The binder covers a surface of a Micromonospora cupin type-2 domain-containing protein where charged side chains mingle with hydrophobic ones. It is a 77-residue minibinder that meets this surface with two helices. All structures and binding effects here are computed rather than observed.

Target: MSVLRLGAGQRWTVDGPAWSDLSAVGWFSLERAGFRFDRHHHSCPEYWAVVEGRARVAVGAQEYDVAPGDLVCTPAGVEHDILRAYTDDLRLFFFVAAVPEGEPAGHLHREPEFALGHDVGRPGPSAG

Starting binder: SLAQKAINAVKIARVRRMMRDAKEVHLDLIEHLKAKLKKNKDGADKAKIRQQIVDEKAYFIKKDALLAARIQELKSQ

Co-folded model of the target and the binder:
């Protein structure tokens, strides 16, 4: 019973293994049309596995073109972003390490403009 | 302070880069959607693509305005 079936609607926060110390695991798809993403950091490391599609991502001050099979590795406190999708079928799995005791969870923004443009009423990516 | 003015100048330059990048992404996406619209023969699919173009234009206008306002805020600090 160690298989999480994300494609069947199971979610880490409800169906995830209680023995894991990962704080979040999942996947998200980003369409080229309606693309929204925010520059953010976490109190803990995060990893994105590119499963489908091509995109330009930022990790700290560096930008990278990524493709299926690539792993984006982001240390705690390092800002990251998906700057644009090159294809209509972008899909990533994400793995978020344990959030240290007393530290905030979720997307943290160093400047207000890093969260700007996230459209009111349009859902953002579930990960990040 | 002089140090704060220097920090704000760096932030303004970064926001200006964000505005240029957003415009580039926007124009490229509009071109892509228009090409998809021209190739598509199904009426329902075409209607969806037309709506995506409308939504993208509205989003860019809003984002561009918000970033411009951020620059003015930084200049006033």
């Amino acid at each position: 019973m160690s298989v999480l079936r994300l494609g069947a609607g199971q979610r880490w926060t409800v169906d995830g293994p209680a023995w894991s110390d990962l704080s979040a695991v999942g996947w998200f798809s980003l369409e080229r049309a309606g693309f929204r993403f925010d520059r953010h950091h976490h109190s803990c490391p995060e990893y994105w596995a590119v499963v489908e599609g091509r995109a330009r991502v930022a990790v700290g001050a560096q930008e990278y073109d990524v493709a299926p099979g690539d792993l984006v590795c982001t240390p705690a406190g390092v800002e990251h972003d998906i700057l644009r999708a090159y294809t209509d079928d972008l899909r990533l799995f994400f793995f978020v390490a344990a959030v240290p005791e007393g530290e905030p969870a979720g997307h943290l923004h160093r400047e207000p403009e890093f969260a700007l443009g996230h459209d009111v009423g349009r859902p953002g990516p579930s990960a990040g | 302070s002089l140090a704060q003015k220097a920090i704000n100048a760096v932030k303004i330059a970064r926001v200006r880069r964000m505005m240029r990048d957003a415009k580039e992404v926007h124009l490229d996406l509009i071109e892509h959607l228009k090409a998809k619209l021209k190739k598509n023969k199904d009426g329902a699919d075409k209607a969806k693509i037309r709506q995506q173009i409308v939504d993208e234009k509205a989003y860019f206008i809003k984002k561009d305005a918000l970033l411009a306002a951020r620059i003015q805020e930084l200049k006033s600090q």

Each mutant carries binder substitutions made on the incumbent, the best design so far, and is compared with it.

Problem. Imagine adding K11R and L29A, both in helix 1, to the starting binder. How would affinity compare?

Solution. Predicted affinity is roughly unchanged, so the incumbent stays. Arginine preserves the salt bridge to target E111, while alanine loses target R32 but still touches target A33. New contacts elsewhere may offset the lost packing.

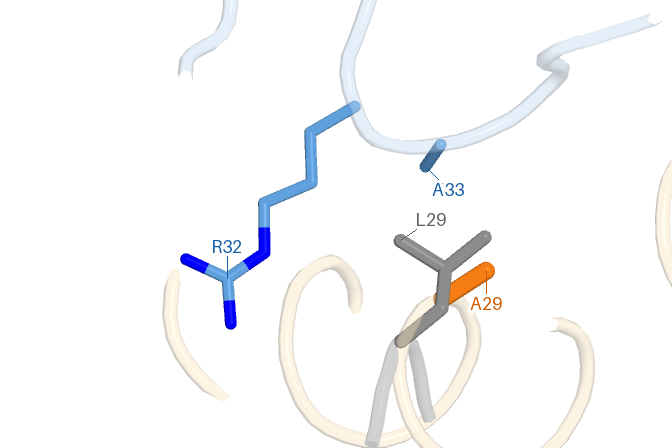
L29A beside target R32 and A33, with the old side chain gray, the new orange and target residues blue. Throughout, dashed lines are the polar contacts of just the one model drawn; the text goes by what most predictions agree on, which may be fewer bonds.

Problem. Does the mutant with E56N and K63R, both in helix 2, outperform the incumbent?

Solution. It does in the prediction, and both substitutions carry forward. E56 only grazes target R36, whereas asparagine hydrogen-bonds to the backbone of target A33. Arginine rests against target L116, where K63 has no lasting contact. Either gain could be responsible.

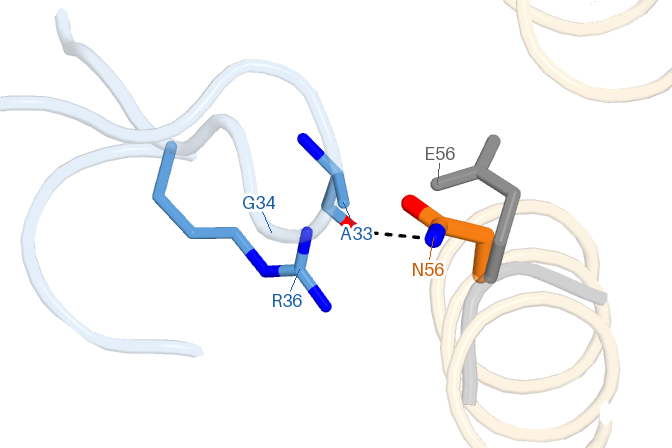
E56N with target A33, G34 and R36.

Problem. If you tried Y59R and L67G in helix 2, what would you anticipate?

Solution. A large predicted decline. Tyrosine lies against target R36 and V120, but arginine finds no stable partner, and glycine nearly abandons target L116. The binder shifts, bringing its R63 near target R36. Lost packing and charge repulsion probably both hurt.

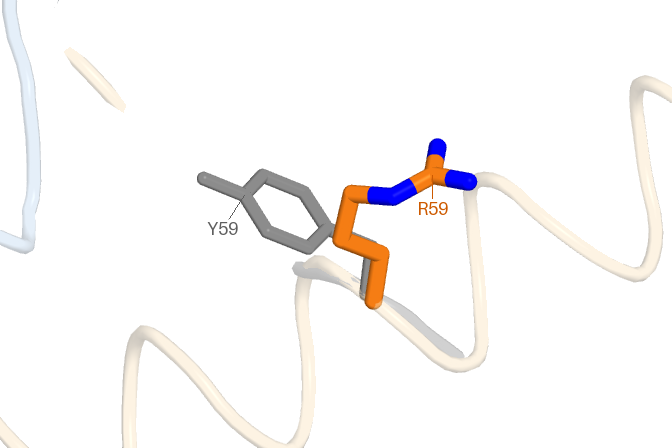
Y59R, with the old binder overlaid on the new pose and no target residue close enough to draw.

Problem. How does binding shift, if at all, with R14Y in helix 1 and N56Y in helix 2?

Solution. Predicted binding shifts sharply downward. Y14 touches target F114 as arginine does, but Y56 trades the backbone hydrogen bond to target A33 for a brush with target R36. The binder docks differently, perhaps to accommodate the rings.

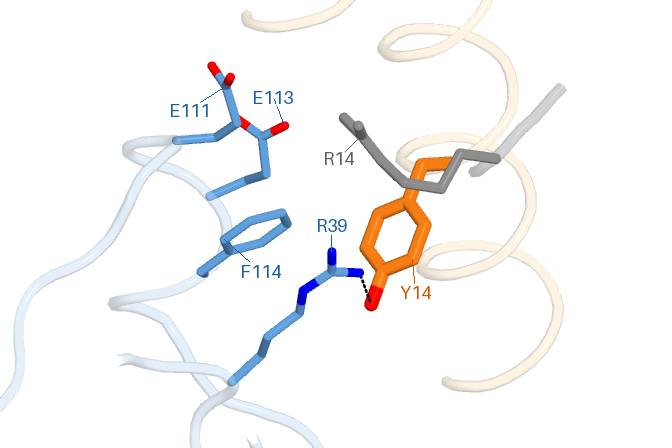
R14Y with target R39, E111, E113 and F114.

Problem. Should the mutant with K11N and H32K, both in helix 1, bind worse than the incumbent?

Solution. Yes, far worse by prediction, with no reliable pose. Neutral asparagine cannot reproduce K11's salt bridge to target E111. Lysine removes a ring that leans on target R32 and hydrogen-bonds to target D88.

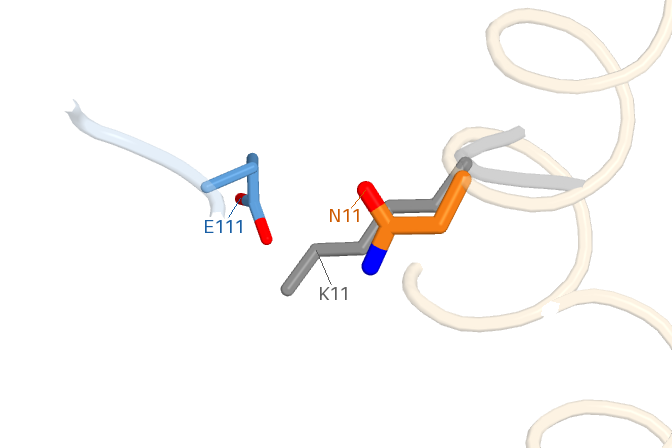
K11N overlaid on the earlier pose, near target E111.

Problem. Does combining M18A in helix 1 with D55E in helix 2 retain, exceed or fall short of the incumbent's binding?

Solution. It is predicted to fall short. Alanine loses methionine's packing against target E113 and F114. Position 55 goes from grazing target R36 to a backbone hydrogen bond with it, apparently too little compensation.

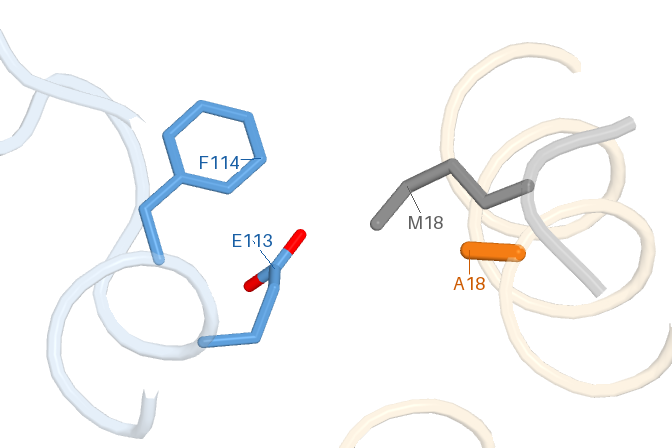
M18A with target E113 and F114.

Problem. Suppose the binder carries R14K in helix 1 and K62Y in helix 2. How would affinity compare?

Solution. Predicted affinity is lower. Position 14 loses target F114, position 62 loses target V120, and the binder moves. Lysine keeps arginine's charge but lacks its flat end group, which may suit the aromatic ring.

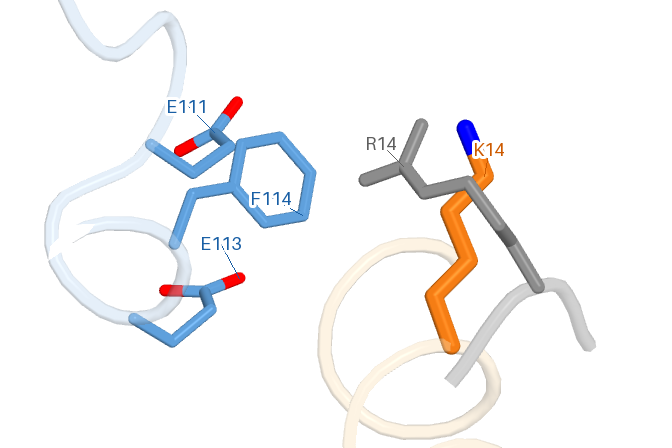
R14K with target E111, E113 and F114.

Problem. Do M18F and L29F together, in helix 1, outperform the incumbent?

Solution. No, they underperform badly in the model, and placement becomes uncertain. In the incumbent, M18 fits against target E113 and F114, and L29 against target R32. Rigid rings may fit less readily, although both positions stay hydrophobic.

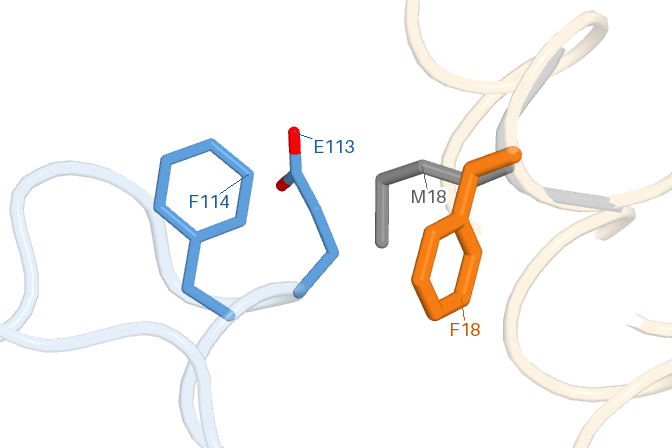
M18F overlaid on the earlier pose, near target E113 and F114.

Problem. What would you expect from K11E and E24R in helix 1?

Solution. A steep predicted decline, without a dependable pose. Both reverse a charge. Glutamate replaces the salt-bridge partner of target E111, and arginine replaces an acid at the fringe of target R84, so repulsion is plausible at both sites.

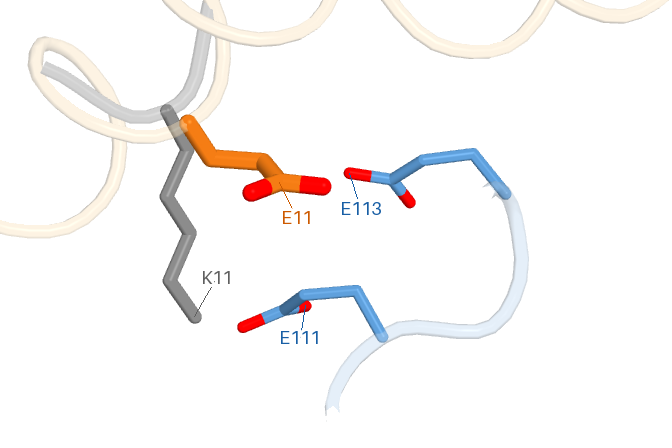
K11E overlaid on the earlier pose, near target E111 and E113.

Problem. Which way, if any, does binding move with Y59E and L67D in helix 2?

Solution. Far downward in the prediction, with no convincing placement. Y59 covers target R36 and V120, and L67 covers target L116. Acids are costly to strip of water and probably replace that packing poorly, even beside an arginine.

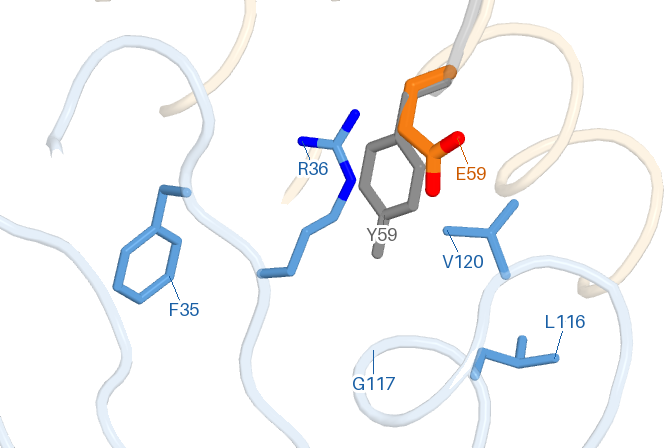
Y59E overlaid on the earlier pose, near target R36, L116 and V120.

Problem. Should L33I in helix 1 with R70K in helix 2 weaken binding?

Solution. Yes, predicted binding is much weaker and the pose unresolved. L33 scarcely reaches target A33, whereas R70 bridges target E111 and E113 and rests on target P112. Lysine may struggle to span both acids, though isoleucine's effect is not separated.

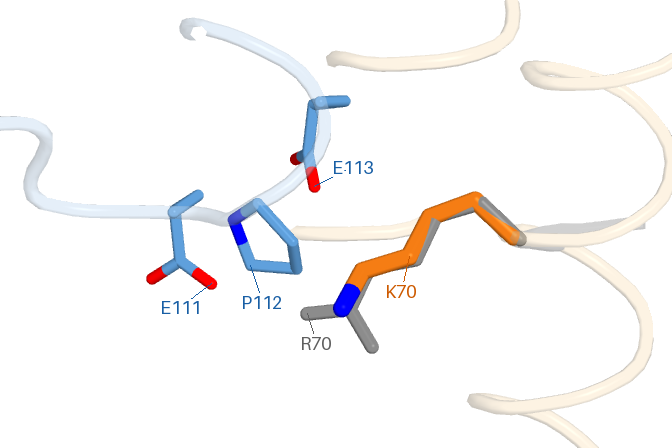
R70K overlaid on the earlier pose, near target E111, P112 and E113.

Problem. Does D28A in helix 1 with L66F in helix 2 match, exceed or trail the incumbent?

Solution. It trails far behind in the model. Position 28 exchanges its salt bridge to target R32 for packing on target R122. F66 adds target E113 to leucine's contact with target L116, but the binder shifts and its K11, V15 and V25 lose packing. A local gain can accompany wider losses.

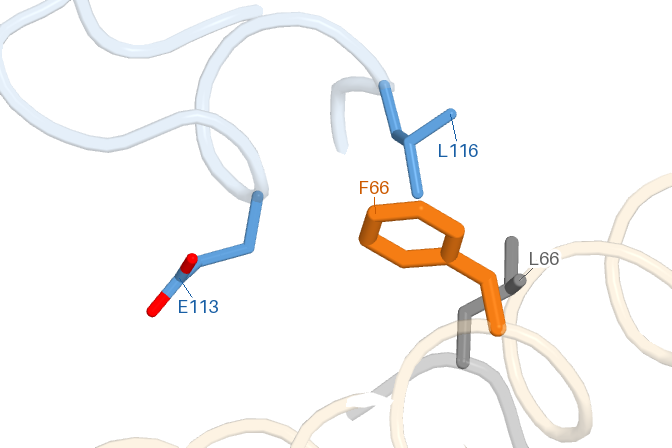
L66F with target E113 and L116.

Problem. Picture L67R and R70K in helix 2. How would affinity compare?

Solution. Predicted affinity is much lower, with no trustworthy pose. Arginine puts a charge where leucine meets target L116, and lysine again replaces the bridge across target E111 and E113. Both R70K mutants fare poorly, which suggests that charge alone is insufficient there.

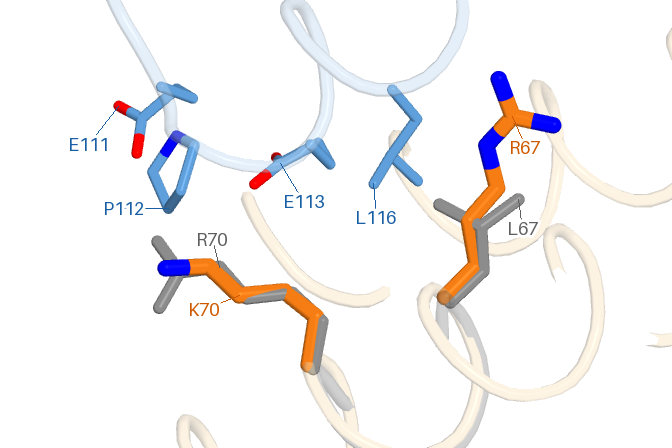
L67R and R70K overlaid on the earlier pose, near target E111, E113 and L116.

Problem. Is it fair to say that D28Y with L29K, in helix 1, beats the incumbent?

Solution. No, it is predicted to underperform. Both positions leave target R32, with tyrosine settling against target R122 and lysine pairing with target D119. The shifted binder also loses H32's hydrogen bond to target D88, so the new contacts apparently do not repay the old.

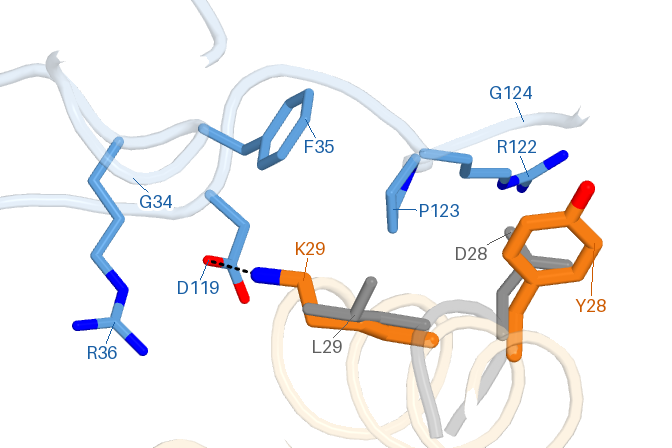
D28Y and L29K near target F35, D119 and R122, with the old binder overlaid on the new pose.

Problem. What would you anticipate from M18D in helix 1 and L66W in helix 2?

Solution. A large predicted decline, leaving the pose in doubt. Aspartate replaces methionine's packing on target E113 and F114 with a potentially repulsive charge. Tryptophan may be too bulky where leucine meets target L116.

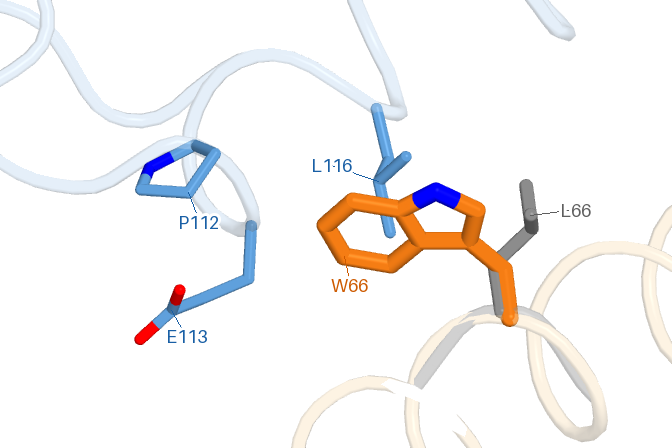
L66W overlaid on the earlier pose, near target P112, E113 and L116.

Problem. How does binding respond to Q52E and L67K in helix 2?

Solution. Predicted binding drops steeply, and no clear pose emerges. Q52 rests on target A33 and L67 on target L116. Both substitutions bring charge to nonpolar partners, a likely mismatch.

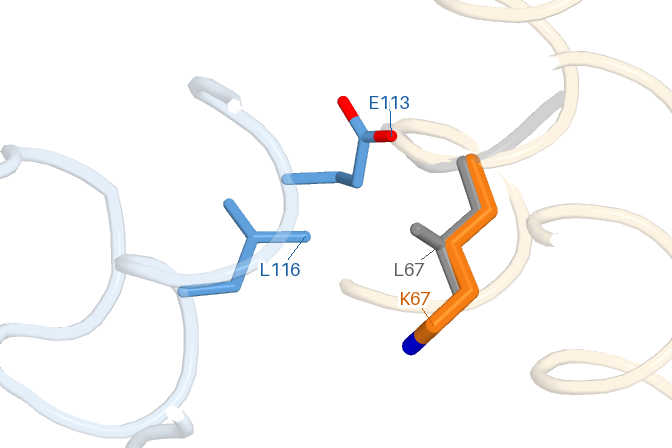
L67K overlaid on the earlier pose, near target E113 and L116.

Problem. Should V25P in helix 1 with Q51R in helix 2 bind worse than the incumbent?

Solution. No, it is predicted to bind better, and both substitutions carry forward. Valine lies against target R84, while proline only skims target D119, G121 and R122. Position 51 has no persistent contact either way. The binder shifts off target R32, its L29 reaching target F35 and its R14 packing against target E111. Proline may reshape the helix, but the substituted residues' own contacts do not explain the gain.

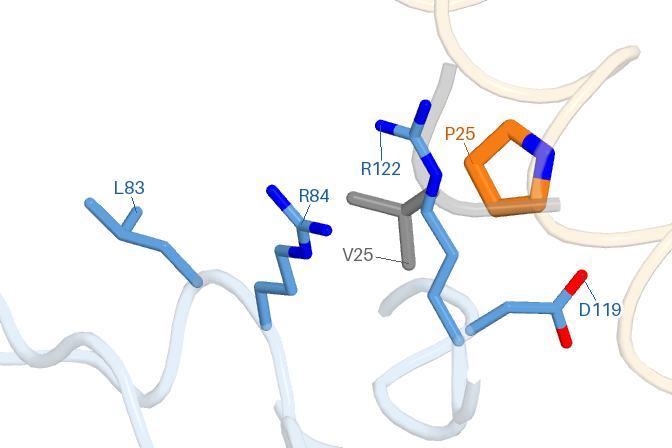
V25P with target R84, D119 and R122.

Problem. Does V15I in helix 1 with L67V in helix 2 retain, exceed or fall short of the incumbent's binding?

Solution. It falls far short in the prediction, with no credible pose. V15 touches target E113 and L67 touches target L116. Both positions stay hydrophobic, so size and shape may matter; valine also favors helices less than leucine does.

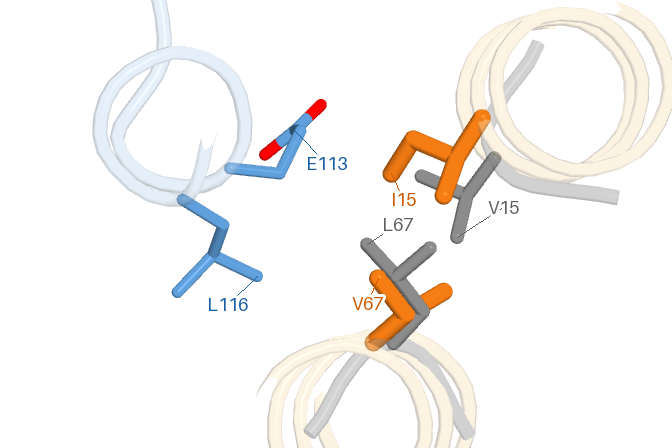
V15I and L67V overlaid on the earlier pose, near target E113 and L116.

The best design carries V25P, Q51R, E56N and K63R. It is predicted to bind far better than the start, with a confidently modelled interface.

Final binder: SLAQKAINAVKIARVRRMMRDAKEPHLDLIEHLKAKLKKNKDGADKAKIRRQIVDNKAYFIKRDALLAARIQELKSQ

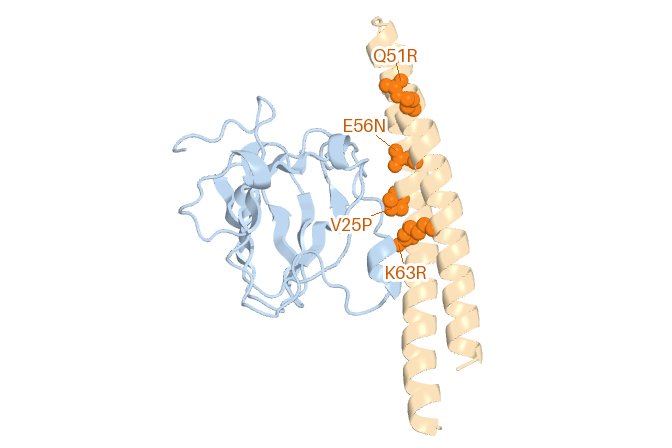
The final complex, with the target pale blue, the binder pale orange and substituted side chains as orange spheres.

The predictions favor basic binder residues at K11, R14 and R70 facing target E111 and E113, with arginine apparently preferred at 14 and 70. Beside them they favor moderate-sized hydrophobic residues: V15 and M18 against target E113, M18 also against target F114, and L66 and L67 against target L116. Binder Y59 and R63 add packing and backbone hydrogen bonds along target L116 to H118.

At the other end, the favored pose sets binder L29 and L33 against target F35, H32 and K36 against target D88, K48 and Q52 against target E31, and the acids E24 and D28 against target R122.

The predictions disfavor acids at binder positions 11, 18 and 59, larger rings at 18 and 66, and charged or smaller residues at 67. Because every substitution is tested in a pair, these single-position preferences remain inferences.